Editing a nanobody against a metal-sulfur cluster assembly factor

The nanobody covers a mixed surface on its target, a metal-sulfur cluster assembly factor. An acidic helix lies beside a patch of small, mostly nonpolar side chains, a strand presents a tyrosine, and a helix near the end of the chain offers a glutamate and a methionine.

Target sequence: MSPSALTKENVEDALTLVFDPEIHVDIVTMGLIYGVEILENKNVKVTMTMTTVACPYAPQLLKDVEEAVKEAGAHEVEIDVVFDPPWKPTPELRAMLGV

Starting nanobody sequence: QVQLQESGGGLVQAGGSLRLSCAASERLSRFLLMGWFRQGPGKEREFAAAINVRNGNIYYADSVKGRFTISRDNDKNTVYLQMNSLKPDDTAVYYCAAFRVPFLGDTDDDEEETYWGQGTQVTVSS

Every structure and every effect on binding described here is predicted by computation, not measured. Residues are numbered sequentially along each chain, without an antibody numbering scheme. Each variant is made from the best design so far, called the reference, and compared with it. The starting nanobody is the first reference.

In the binder's CDR1, L32 rests against target V28 and T29. What does L32I do? Prediction: binding is essentially unchanged. Isoleucine meets the same residues, although binder A50 loses touch with target M96. The patch seems to accept either branching pattern in a nonpolar side chain of this size. The reference stays as it is.

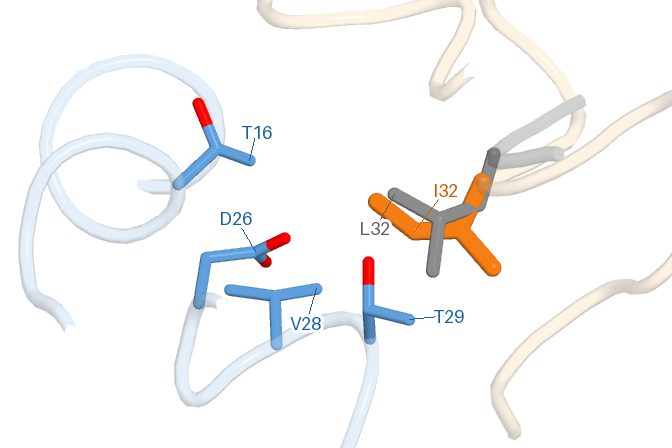
L32I with target T16, D26, V28 and T29, showing the old side chain in gray, the new one in orange and the target's residues in blue. These views use one predicted model apiece and draw its polar contacts as dashes; some don't hold up in repeat predictions, and the text doesn't count them.

Binder N52, in CDR2, forms hydrogen bonds with target D26 and T29. How does N52E fare? Prediction: the variant is far less likely to bind, by the model, which finds no reliable placement for it. A plausible cause is that glutamate brings extra length and a negative charge next to the acidic D26. N52 is kept.

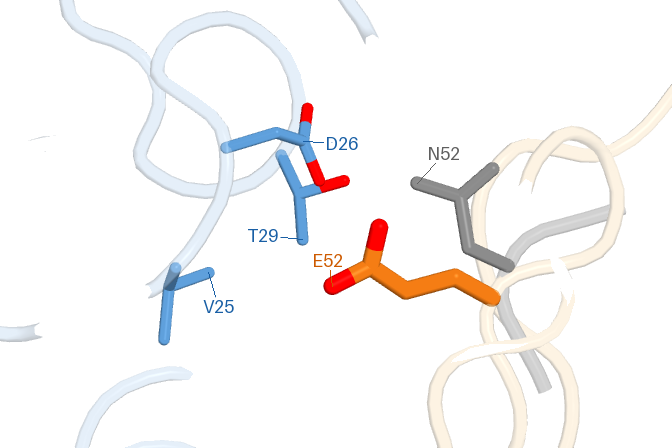
N52E beside target V25, D26 and T29.

Nearby in CDR2, R54 makes salt bridges with E12 and D13 on the target's acidic helix. What follows from R54H? Prediction: the edit is expected to weaken binding. Histidine hydrogen-bonds to D13 and leans on target T16, but the salt bridges are gone. Being shorter and mostly neutral, it probably replaces only part of what arginine offers. The reference retains R54.

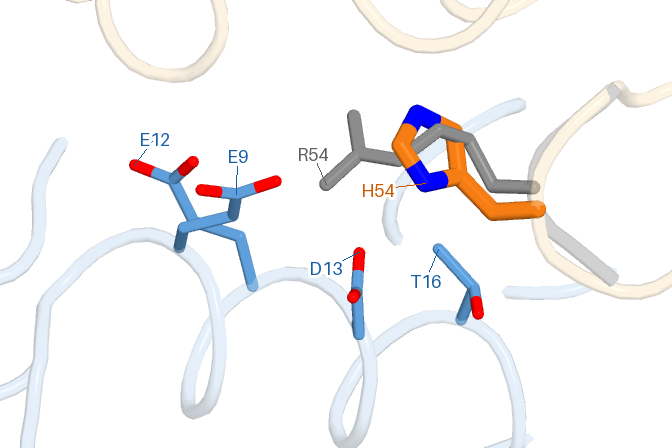
R54H with target E9, E12, D13 and T16.

The ring of F103, in the binder's CDR3, lies against target E12, I33, Y34, G35 and V36. What happens with the smaller, polar side chain of F103N? Prediction: the effect on modelled binding is positive. N103 hydrogen-bonds to the backbone of target G31 and still touches Y34. Its neighbours gain contacts too, binder P102 with target G31, and binder L104 with target I33 and G35. The loop appears to settle differently, sharing the surface among several residues. This variant becomes the reference.

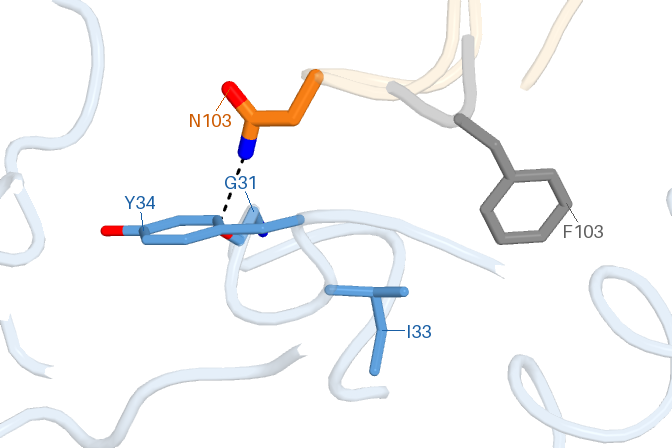
F103N with target G31, I33 and Y34, the old binder laid onto the new pose.

Back in CDR2, N55 sits against target T16 and hydrogen-bonds both to its backbone and to target D26. What is the effect of N55I? Prediction: computed binding weakens greatly. No trustworthy complex emerges, so the new contacts are unknown. An isoleucine side chain cannot form either hydrogen bond, which likely explains the loss. The edit is dropped.

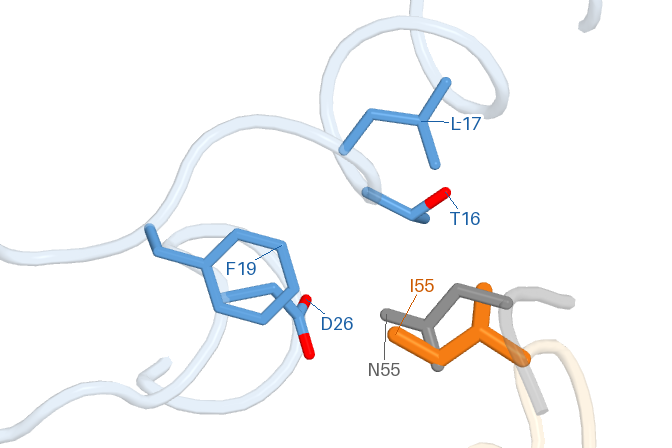
N55I near target T16, L17, F19 and D26.

Binder F99, in CDR3, contacts target E92. Where does F99Y, which adds a hydroxyl to the ring, leave the design? Prediction: it is much less likely to bind, by the model, and its position on the target is uncertain. The hydroxyl might crowd its surroundings or be buried without a partner, but the known contacts do not explain so large a change. F99 stays.

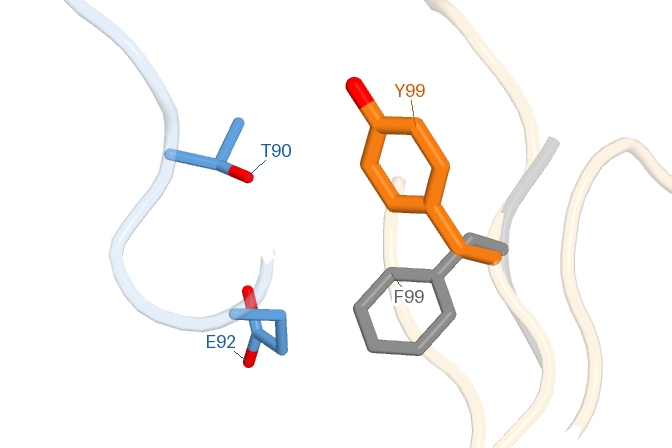
F99Y alongside target T90 and E92.

Binder N55 still has its hydrogen bonds to target D26 and the T16 backbone. How does N55Y compare with the reference? Prediction: the expected effect is strongly negative, with no dependable binding arrangement. Tyrosine can form hydrogen bonds, but its hydroxyl sits at the far end of a large ring. Together with N55I, this suggests that the site needs a polar group at short reach. Asparagine remains.

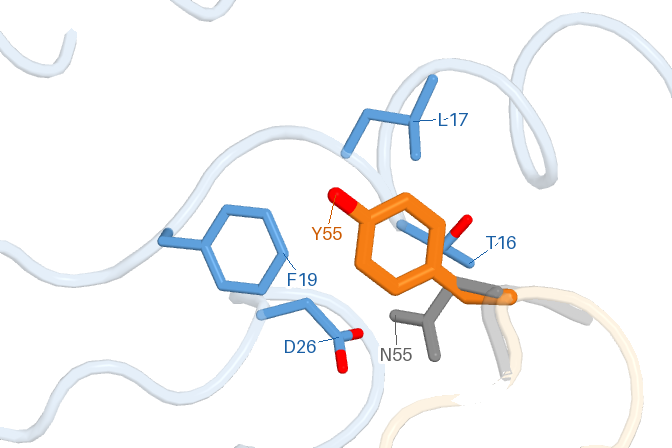
N55Y laid onto the earlier design's pose, with target T16, L17, F19 and D26.

In the current reference, binder R54 forms a salt bridge with target D13 and lies along T16. What does R54T bring? Prediction: binding is expected to weaken sharply, and the model cannot settle on a complex. Threonine is short and uncharged, so it presumably leaves the acidic helix without a partner. The edit is not carried forward.

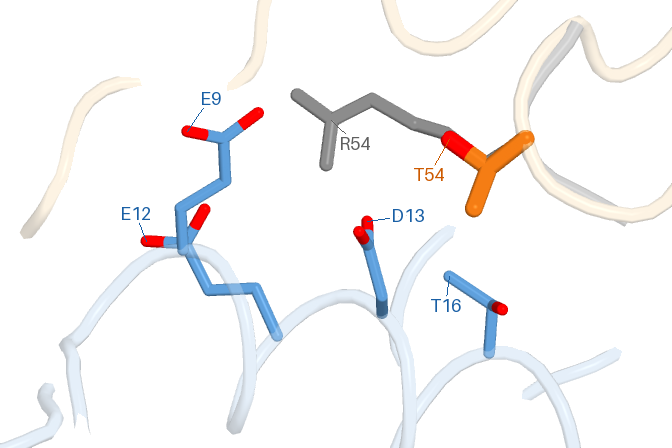
R54T laid onto the earlier design's pose, with target E9, E12, D13 and T16.

P102 in the binder's CDR3 touches target G31. What comes of P102V? Prediction: the variant is less likely to bind, by the model. Valine makes no lasting contact with the target, and binder N103 loses its hydrogen bond to the G31 backbone. Proline restricts backbone motion, so it may be holding the loop in the shape its neighbour needs. The reference keeps P102.

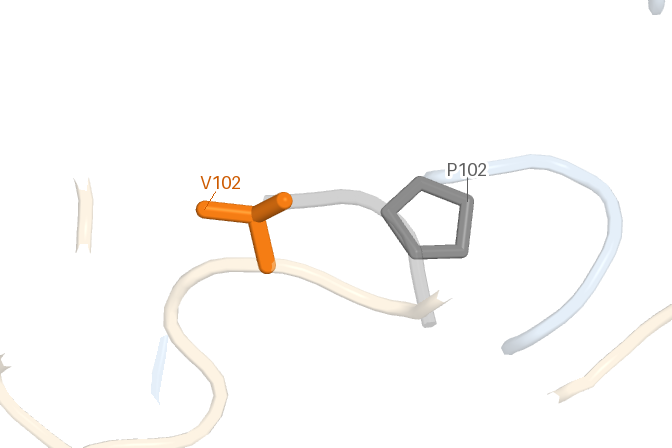
P102V with the old binder laid onto the new pose and no target residue close enough to draw.

Binder L32 continues to cover target V28 and T29. How does the design respond to L32E? Prediction: the computed effect is large and negative, and no convincing docked structure results. Setting a carboxylate against this largely nonpolar patch would probably strip water from the charge with little in return. Leucine is retained.

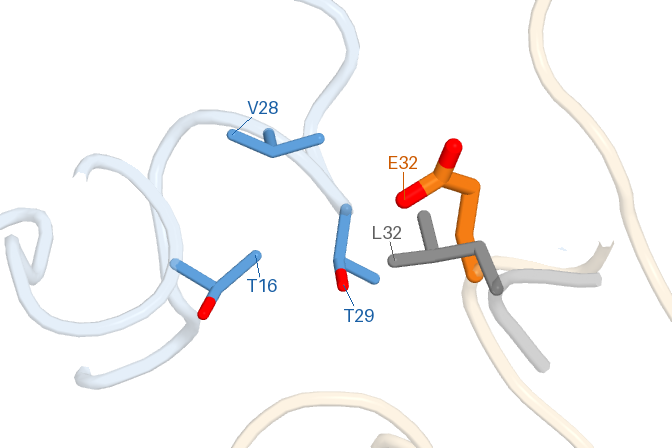
L32E with target T16, V28 and T29.

And what of R54S, at the binder position that pairs with target D13 and touches T16? Prediction: by the model, this variant is far less likely to bind, and its placement is unresolved. Serine, like threonine, lacks both reach and charge. Histidine's smaller loss fits that reading, since it could still touch the helix. R54 stays in the reference.

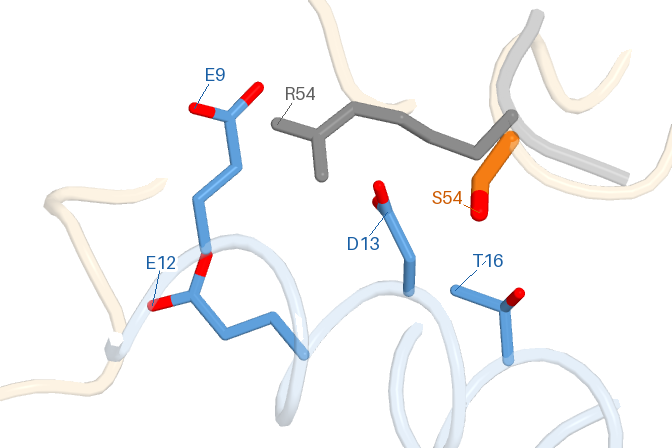
R54S laid onto the earlier design's pose, near target E9, E12, D13 and T16.

L32N puts a neutral amide where the binder's leucine meets target V28 and T29. What does that do? Prediction: it greatly weakens modelled binding, leaving no reliable structure to inspect. Asparagine is close to leucine in size and has no charge, so charge alone cannot account for the losses here. With isoleucine tolerated, nonpolar character looks like the requirement. The reference is unchanged.

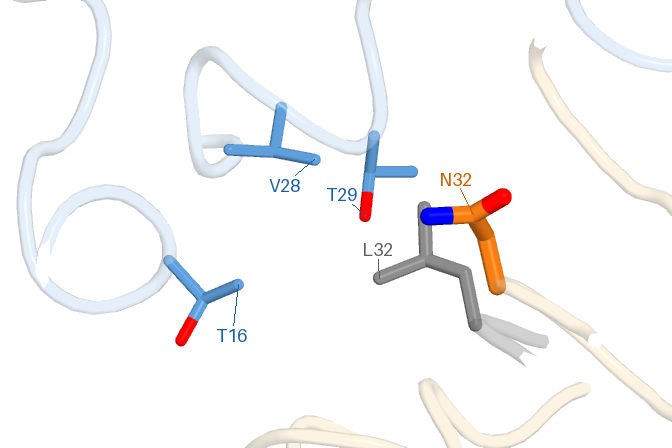
L32N beside target T16, V28 and T29.

G105, in the binder's CDR3, has no consistent contact with the target. What happens with G105L? Prediction: the edit is expected to strengthen binding. L105 lies against target Y34 and P85, and its backbone hydrogen-bonds to the backbone of Y34. Binder N103 now also rests on target G31, while binder L104 gives up target E12 and G35. Leucine probably helps by covering the tyrosine and proline rings and by steadying a flexible backbone beside the target's strand. This variant, carrying F103N and G105L, is the new reference.

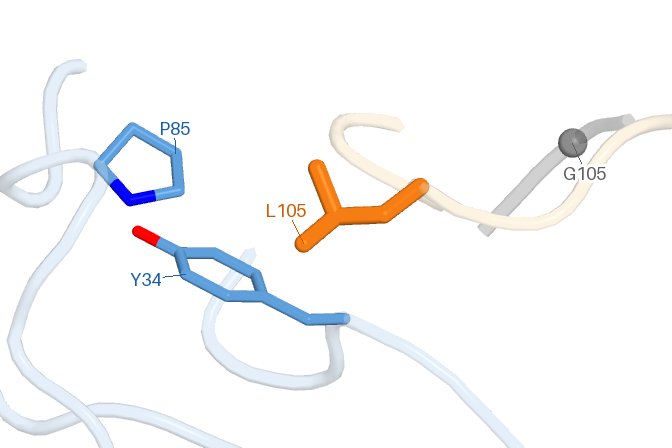
G105L with target Y34 and P85, the old binder laid onto the new pose.

Binder I58, in CDR2, makes no sustained contact with the target. What does I58L change? Prediction: the effect on computed binding is about neutral. Leucine does not engage the target either, which is the likely reason this exchange matters so little. The reference keeps I58.

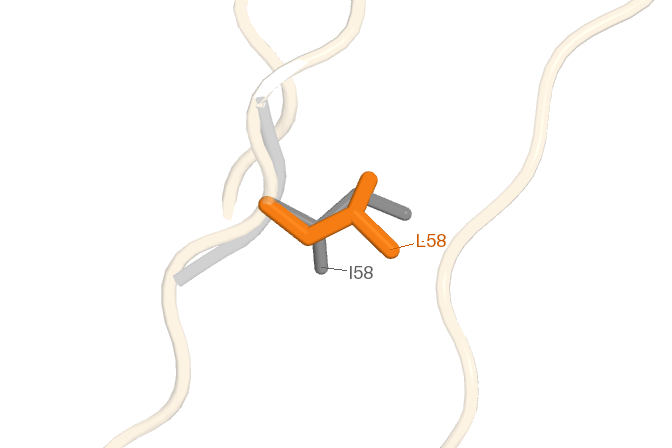
I58L, with no target residue near enough to be shown.

In the reference, L33 of the binder's CDR1 nestles against target M96. How does L33S turn out? Prediction: the variant is much less likely to bind, by the model. Serine gains a hydrogen bond to target E92, but the nanobody shifts on the target. Binder F47 leaves target A95, and the hydrogen bonds from binder N55 to target D26 and from binder N103 to the target's G31 backbone disappear. The leucine against methionine seems to help seat the whole binder, a role the new bond does not fill. The edit is set aside.

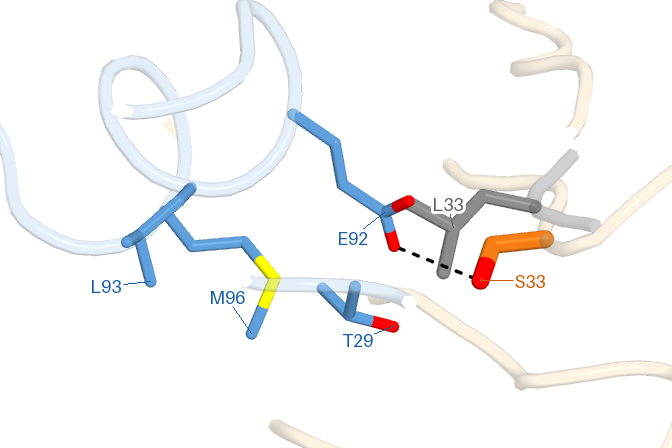
L33S with target T29, E92, L93 and M96.

Binder V101, in CDR3, touches target V28. What is the result of V101I, which adds one carbon? Prediction: the expected effect on binding is positive. Isoleucine keeps the V28 contact and also reaches target E12. It likely fills a little more space at the interface while preserving valine's branching near the backbone. V101I joins the reference.

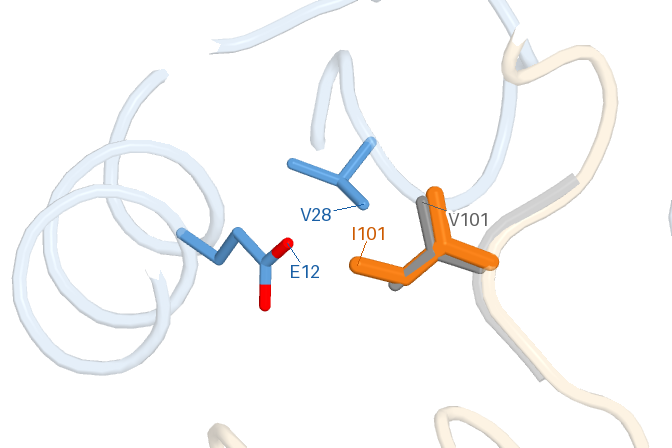
V101I with target E12 and V28.

Further along CDR3, binder D106 only grazes target Y34. What does the longer acid of D106E do? Prediction: the variant is about as likely to bind as the reference, by the model. E106 finds no regular partner on the target, and binder P102 loses contact with target T90. Neither acid appears to contribute much in this setting. The edit is not adopted.

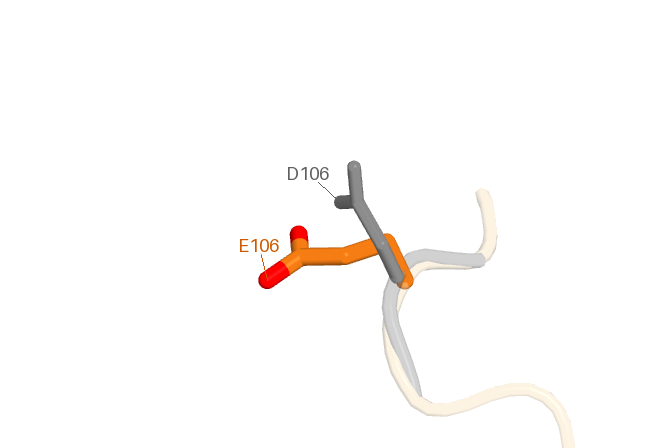
D106E, with no target residue close enough to appear.

The best design overall carries V101I, F103N and G105L, all in CDR3. By the model, it is far more likely to bind than the starting nanobody, and its interface is predicted with confidence.

Final nanobody sequence: QVQLQESGGGLVQAGGSLRLSCAASERLSRFLLMGWFRQGPGKEREFAAAINVRNGNIYYADSVKGRFTISRDNDKNTVYLQMNSLKPDDTAVYYCAAFRIPNLLDTDDDEEETYWGQGTQVTVSS

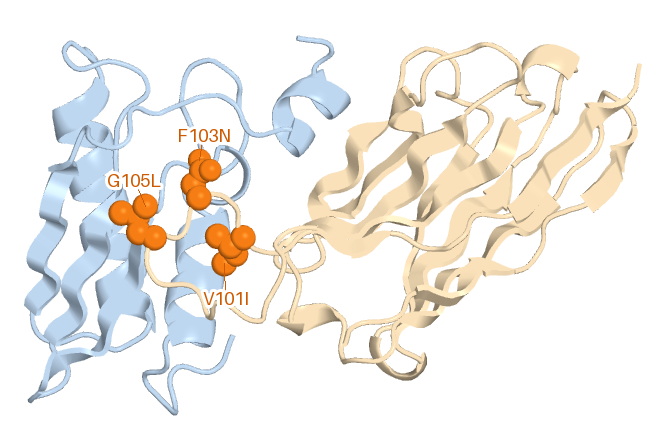
The whole final complex, with the target in pale blue, the binder in pale orange and the side chains changed by V101I, F103N and G105L as orange spheres.

What, then, does this target want from a binder? In CDR2, the predictions favor closely fitted polar side chains. Binder N52 bonds to target D26 and T29, binder N55 bonds to target D26 and the T16 backbone, and the long, positive R54 pairs with target E12 and D13. In CDR1 they favor nonpolar side chains, with leucine or isoleucine at binder position 32 over target V28 and T29, and leucine at 33 against target M96. The final model also places binder R27 and S29 at target E9, and binder F37, F47 and Y59 around target A95 and M96, though no variant tests their importance.

In CDR3, the predictions favor phenylalanine at 99 against target E92, isoleucine at 101 reaching target E12 and V28, proline at 102, asparagine at 103 bonded to the target's G31 backbone, and leucine at 105 over target Y34 and P85. They argue against polar replacements for the CDR1 leucines, an acid at 52, shorter neutral residues at 54, nonpolar or bulky ones at 55, a ring hydroxyl at 99, and valine in place of the proline at 102.